# Varying a nanobody against a clostridial nucleotidyltransferase

A tryptophan on a helix is the landmark of this binding site. A phenylalanine and a leucine join it to form a hydrophobic patch, bordered by a strand and loops that carry charged side chains. The target is a predicted nucleotidyltransferase from Clostridia, and the binder is a nanobody (VHH).

Target sequence: MNSPEEVTRVRRFLLEREEKMRQARELARGQVIARLKHALQVVAPLFPVDRVYLYGSMLSGRWRQDSDLDLAVEGDLSSSELFKLWAELDRLLEQEIDLREMSRLPFREKIQREGILLYERKDPSPY

Starting nanobody: EVQLVESGGGLVKPGGSLRLSCAASGFTLSDYNMAWFRQAPGKEREFVSAIFAPDNTYYADSVKGRFTISRDNAKNSLYLQMNSLRAEDTAVYYCARGNPDTRSIRASSFDYWGQGTLVTVSS

In silico complex, binder last:
């Protein structure tokens, strides 16, 4: 039979371990977001992209290292351009990418309000 | 009602060829992203190949140069020509449909699936 003091020590240990795991996930998440922003700064200017948002599991706190990246793009992209943008991101990143047009999403206002802005075109598009 | 029906699976020796077919009904196949996935016993479903709307083909590295995805719009059908088959290609092969404004090779990004057709590559 465990004493009250032993129960308290075990609970504290488990809570501390859980907090360390949470902090490690947040660091890894930040590194993934930084790499994604960098990849978009390289690739997005080659296409008629206005903005790119991250949504989904990265917002909900359910993110894991093997989680996919859900991206919503604003811009006047053809279907072929959407594919090419996706393929370039897939080549540059370790995570699997789900890329969708923002204008086609029924929850776009939520993404625009709550999503992470990853890229925004600052200069007039060369297209 | 949307339906996808695969056929063409069977037993084949290493180095052999098979052609899989997927008959679509309830929608126009060329309006959607269409893909082949496969699942070996005890493994997760894995991406094989896709045609992203309107006409962009994409292949998993493990099948590039051996498999060819195609479609016949008049027959509303998707095909997978599999050449130089290997034992590791043994799996149930599934046809899947995805939303045309999405680019993804994740199984969860495809909304309709066929029942599968078994391909066995064995001596």

All structures and binding outcomes here are computed predictions, and none comes from an experiment. Residues are numbered sequentially along each chain, without an antibody numbering scheme.

The starting nanobody engages the target through two loops. In CDR2, its F52 and Y58 rest against the target's F83 and the landmark tryptophan, W86. CDR3 reaches the same helix and runs along the target strand bearing D98, L99 and R100. Each trial mutates the baseline, meaning the best design so far, and is judged against it.

## Trial 1: D101Q

D101Q, in CDR3, is predicted to be strongly deleterious. The aspartate forms a salt bridge with the target's R100 and lies against its R104, whereas the glutamine variant cannot be placed on the target with confidence. Glutamine is longer and uncharged, so it probably suits this pair of arginines less well than a short, acidic side chain. The starting design remains the baseline.

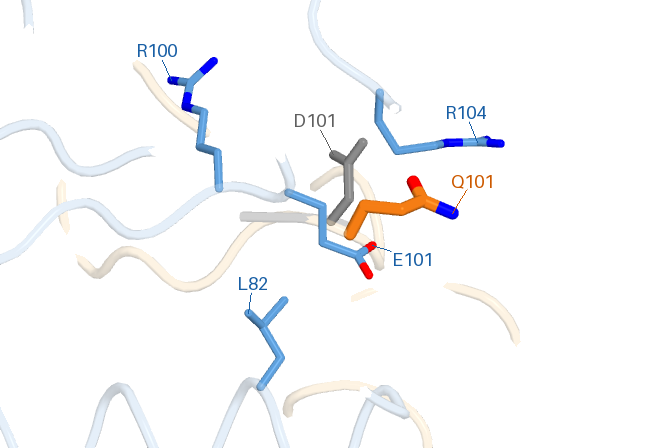
D101Q beside target L82, R100, E101 and R104, with the old side chain in gray, the new one in orange and target residues in blue. The close-ups each come from a single predicted structure, whose polar contacts are dashed; the discussion ignores those that don't recur across predictions.

## Trial 2: T102L

T102L gives a far poorer predicted binder and is set aside. This CDR3 threonine touches the target's R100 and hydrogen-bonds to it. Leucine is larger and has no hydroxyl, and with it the complex has no reliable predicted arrangement. The polar contact may matter in this particular sequence, but an uncertain structure cannot show what the leucine does.

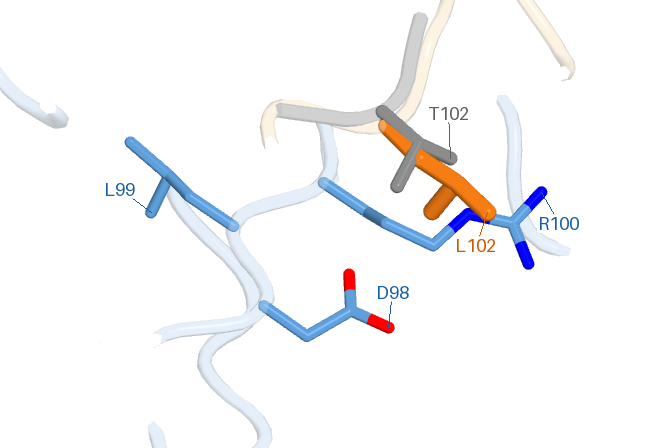
T102L laid onto the earlier design's pose, with target D98, L99 and R100.

## Trial 3: D101K

With D101K, the nanobody is a poorer predicted binder, so aspartate stays. Lysine puts a positive charge where the aspartate meets the target's R100 and R104, and the variant's placement is uncertain. Repulsion is a tempting explanation, yet reversing the charge costs less than removing it with glutamine. Both results suggest that aspartate suits the position, although charge alone does not explain their order.

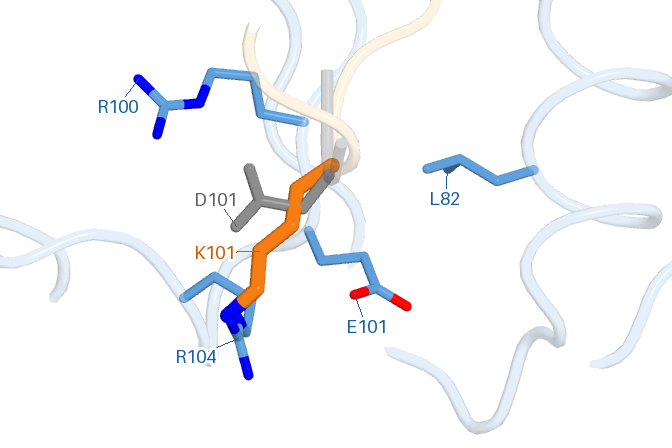
D101K overlaid on the earlier design's pose, near target L82, R100, E101 and R104.

## Trial 4: R103P

The prediction for R103P is strongly deleterious. This CDR3 arginine lies across the target's L82, F83 and W86 and hydrogen-bonds to the backbone of target S79. Its own backbone bonds to target W86 and to the backbone of target L99.

No dependable complex emerges with proline. It lacks both the reach of arginine and a backbone NH, and it restricts the shape of the loop, so it could disrupt side-chain and backbone contacts together. The baseline is unchanged.

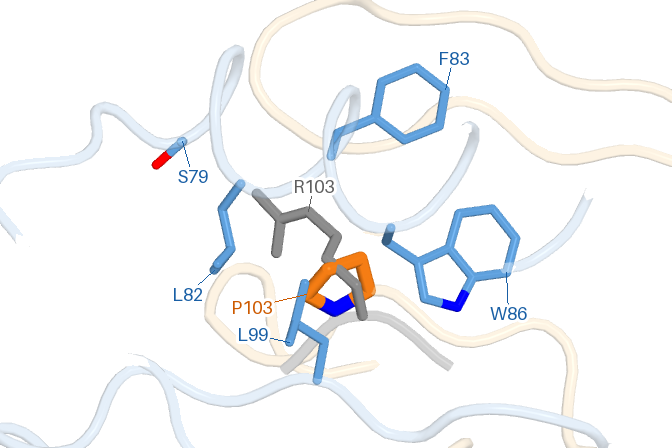
R103P among target S79, L82, F83, W86 and L99.

## Trial 5: P54L

P54L, in CDR2, makes a much poorer predicted binder and is dropped. The proline sits against the target's S79, while the leucine variant has no well-defined position on the target. There may be too little room for a long, branched side chain so close to the helix.

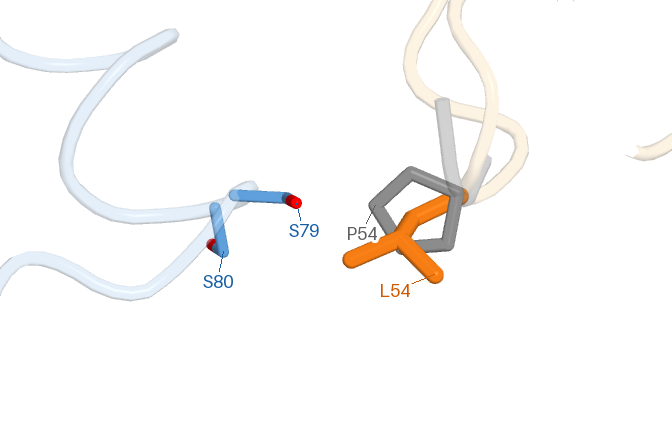
P54L next to target S79 and S80.

## Trial 6: N56F

N56F is predicted to be highly deleterious. The asparagine, also in CDR2, rests on the target's F83. Phenylalanine could in principle stack with that ring, but the prediction yields no trustworthy complex. Added bulk or loss of the polar amide may be responsible, and an aromatic neighbor is clearly no guarantee that an aromatic residue will fit. N56 is retained.

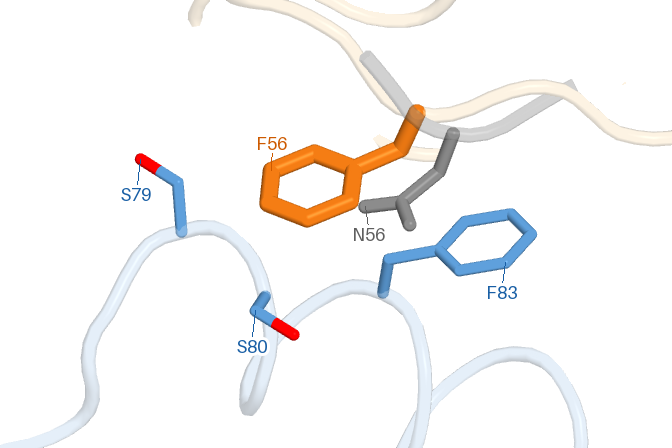
N56F with target S79, S80 and F83.

## Trial 7: S104W

The S104W variant is a far poorer predicted binder. The nanobody's S104 fits against the target's D98, where CDR3 follows the strand, and with tryptophan it becomes unclear how the proteins meet. A plausible reading is that the large indole ring crowds a stretch where the chains run close together. The baseline keeps its serine.

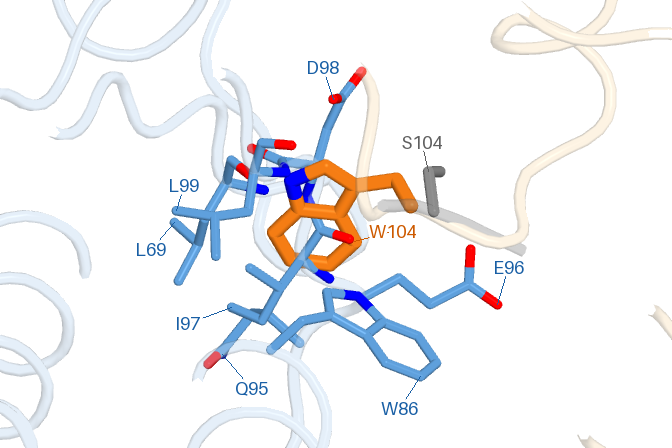
S104W superimposed on the earlier design's pose, with target L69, W86 and Q95 through L99.

## Trial 8: R103Y

R103Y is predicted to be strongly beneficial and becomes the baseline. Like arginine, tyrosine lies against the target's L82, F83 and W86 and hydrogen-bonds to the backbone of S79. The bonds from its own backbone to target W86 and L99 also persist.

Because the partners are the same, the contacts alone do not explain the gain. The difference may lie in how well they are made. A flat aromatic ring probably complements this hydrophobic patch better than a flexible, charged side chain, and the hydroxyl still supplies a hydrogen bond at the tip.

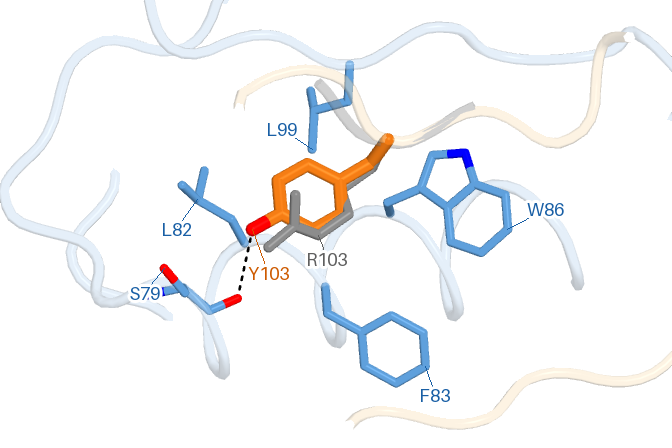
R103Y surrounded by target S79, L82, F83, W86 and L99.

## Trial 9: N99D

N99D is predicted to be neutral and is not adopted. The nanobody's N99, in CDR3, has no consistent contact with the target, and aspartate only grazes the target's R100. The charges are complementary, but such a marginal encounter seems to add little.

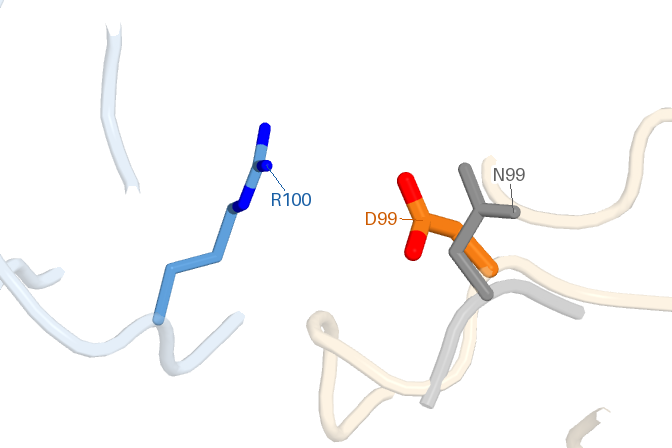
N99D near target R100.

## Trial 10: T102L

Made on the baseline that carries Y103, T102L gives a better predicted binder and is kept. Leucine gives up threonine's hydrogen bond to the target's R100 but lies against both R100 and D98. Elsewhere, the nanobody's Y103 gains packing against target L99, while its R106 loses a salt bridge to target D70 and its packing against D98.

Charged residues have nonpolar carbons in their side chains, and leucine may profit from covering these. The same mutation is strongly deleterious in trial 2, and the two backgrounds differ only at position 103. Perhaps tyrosine seats the loop well enough that the threonine's hydrogen bond becomes dispensable. A mutation's outcome can therefore depend on the residue next door.

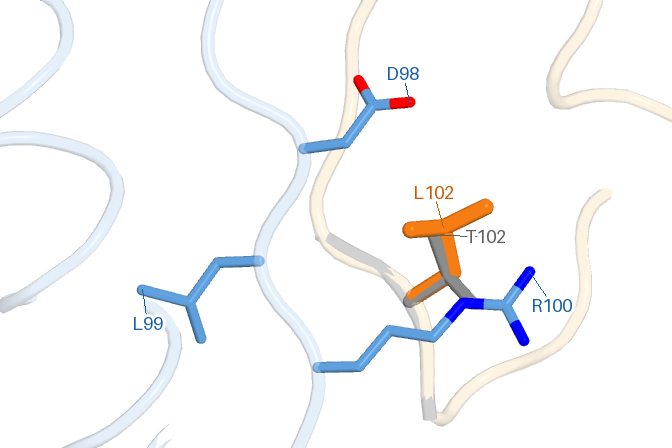
T102L alongside target D98, L99 and R100.

## Trial 11: R106N

R106N comes out about neutral in the prediction, so the baseline keeps arginine. In the baseline, this CDR3 residue lies against the target's D68 and E96 and forms a salt bridge with E96. Asparagine hydrogen-bonds to both of these loop residues, while the nanobody's S109 loses its hydrogen bond to target D98. One set of polar contacts appears to substitute for another, suggesting that this acidic edge does not demand a positive charge.

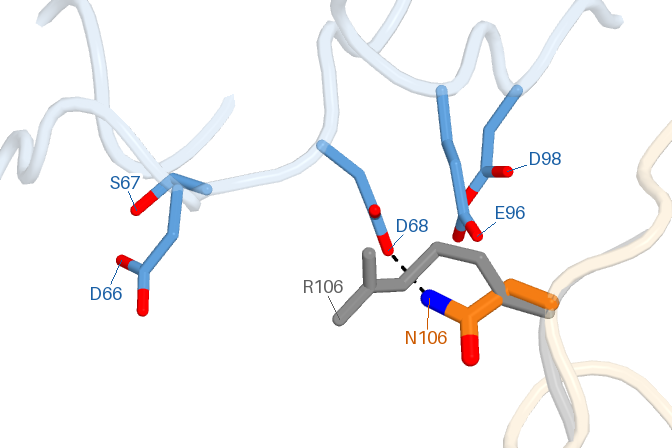
R106N facing target D66, S67, D68, E96 and D98.

## Trial 12: L102G

L102G yields a much poorer predicted binder and is discarded. Where leucine covers the target's D98 and R100, glycine only brushes L99 and R100. Other nanobody residues suffer too: Y103 loses its packing against target L99, S104 its hydrogen bond to D98, and R106 its packing against E96.

Salt bridges appear from the nanobody's D101 to target R100 and from its R106 to target D70, but they do not compensate. Removing the side chain probably both leaves a gap and loosens the loop.

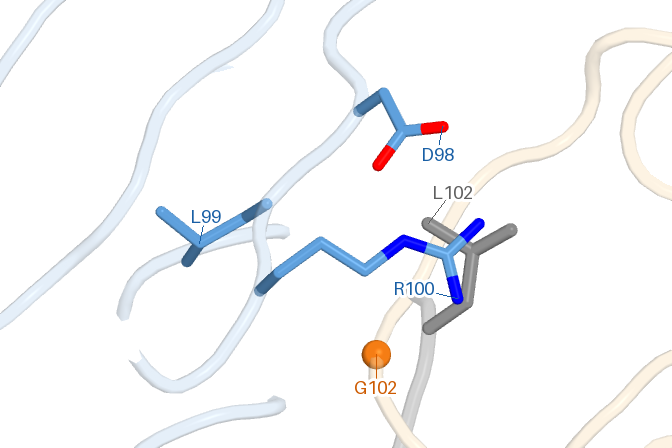
L102G opposite target D98, L99 and R100.

## Trial 13: L102A

L102A is predicted to be deleterious, though less so than L102G, and leucine stays. Alanine still touches the target's R100 but no longer reaches D98. The nanobody's Y103, S104 and R106 lose the same contacts as they do with glycine. With Y103 present, the order of leucine, then alanine, then glycine suggests that nonpolar bulk here both covers the strand and supports neighboring contacts.

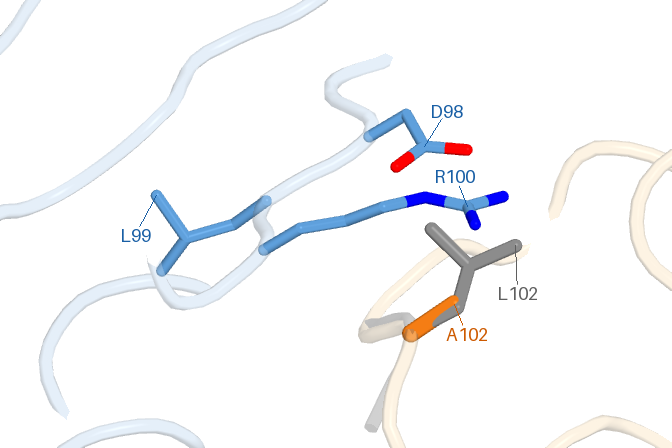
L102A with target D98, L99 and R100.

## Trial 14: N56V

A far poorer predicted binder results from N56V, leaving the baseline as it is. Asparagine contacts the target's F83, whereas the valine variant finds no convincing placement. Valine is compact, so excess size cannot account for both this result and N56F. Both mutations remove the amide, which points to a need for asparagine's polarity or for the loop shapes it permits.

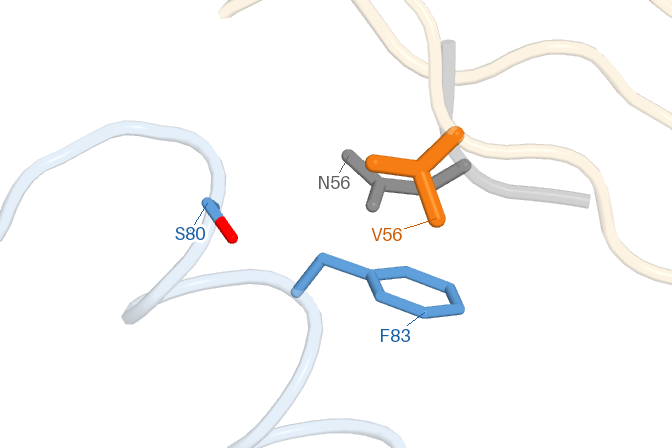
N56V beside target S80 and F83.

## Trial 15: Y58I

Y58I is deleterious in the prediction and is not carried forward. This CDR2 tyrosine spans the target's F83, W86, A87 and D90 and hydrogen-bonds to D90. Isoleucine keeps only the contact with W86. Hydrophobic character alone seems insufficient, since the ring extends along the helix and presents a hydroxyl to the acidic residue at the edge of the patch.

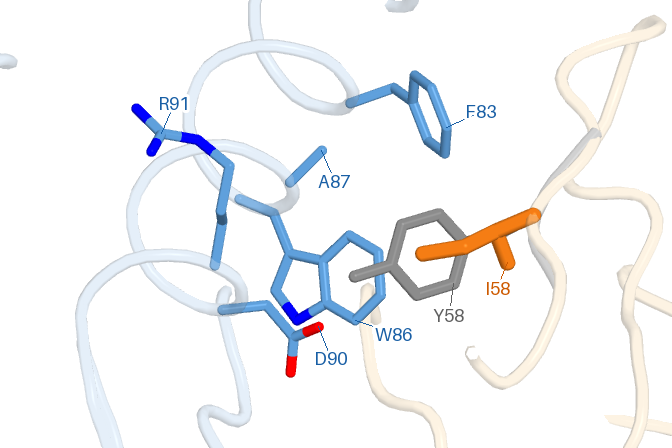
Y58I against target F83, W86, A87, D90 and R91.

## Trial 16: P54S

P54S is predicted to be beneficial and joins the baseline. The proline it replaces makes only glancing contact with the target's S79, whereas serine settles against it. The nanobody's N56 also gains a hydrogen bond to target S80. A small, less constrained residue may let CDR2 sit closer to the helix. That would fit the poor result for bulky leucine, although P54L is tested only on the starting design.

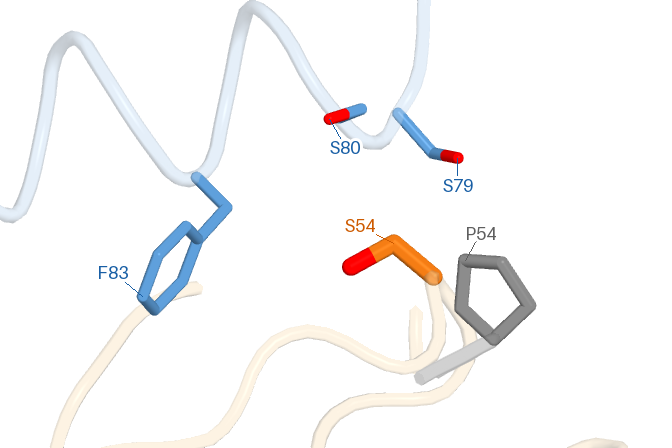
P54S near target S79, S80 and F83.

## The resulting design

The best design overall carries P54S/T102L/R103Y. It is a far better predicted binder than the starting nanobody, and its interface is modelled with confidence.

Final sequence: EVQLVESGGGLVKPGGSLRLSCAASGFTLSDYNMAWFRQAPGKEREFVSAIFASDNTYYADSVKGRFTISRDNAKNSLYLQMNSLRAEDTAVYYCARGNPDLYSIRASSFDYWGQGTLVTVSS

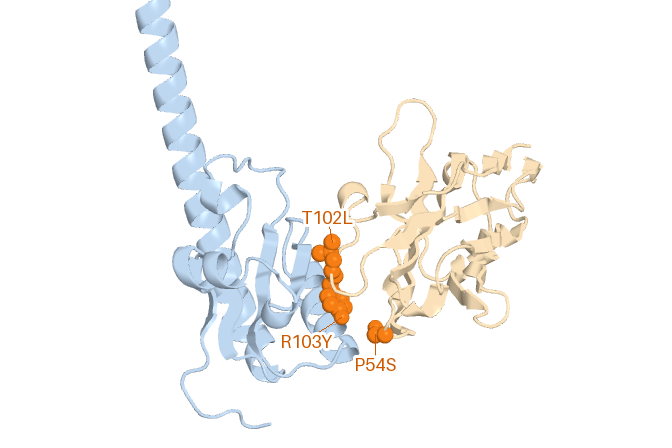
The whole final complex, with the target in pale blue, the nanobody in pale orange and the side chains that differ from the start as orange spheres.

## What this target wants from a binder

The predictions favor aromatic coverage of the target's L82, F83 and W86. Tyrosine suits nanobody positions 103 and 58, where it combines ring packing with a hydrogen bond, to the target's S79 backbone and to its D90 respectively. The nanobody's F52 and I105 also touch this patch, though no trial varies them.

Along the target strand, the favored nanobody residues are aspartate at 101, which pairs with target R104 in the final design, leucine at 102 provided that Y103 is present, and a small serine at 104. Position 106 accepts either arginine or asparagine opposite the acidic loops. In CDR2, serine at 54 and asparagine at 56 suit the target's S79 and S80.

The predictions argue against proline at nanobody position 103, bulky residues at 54 or 104, hydrophobic replacements at 56, and glutamine or lysine at 101. They also disfavor trimming the leucine at 102 to alanine or glycine, or exchanging the tyrosine at 58 for isoleucine.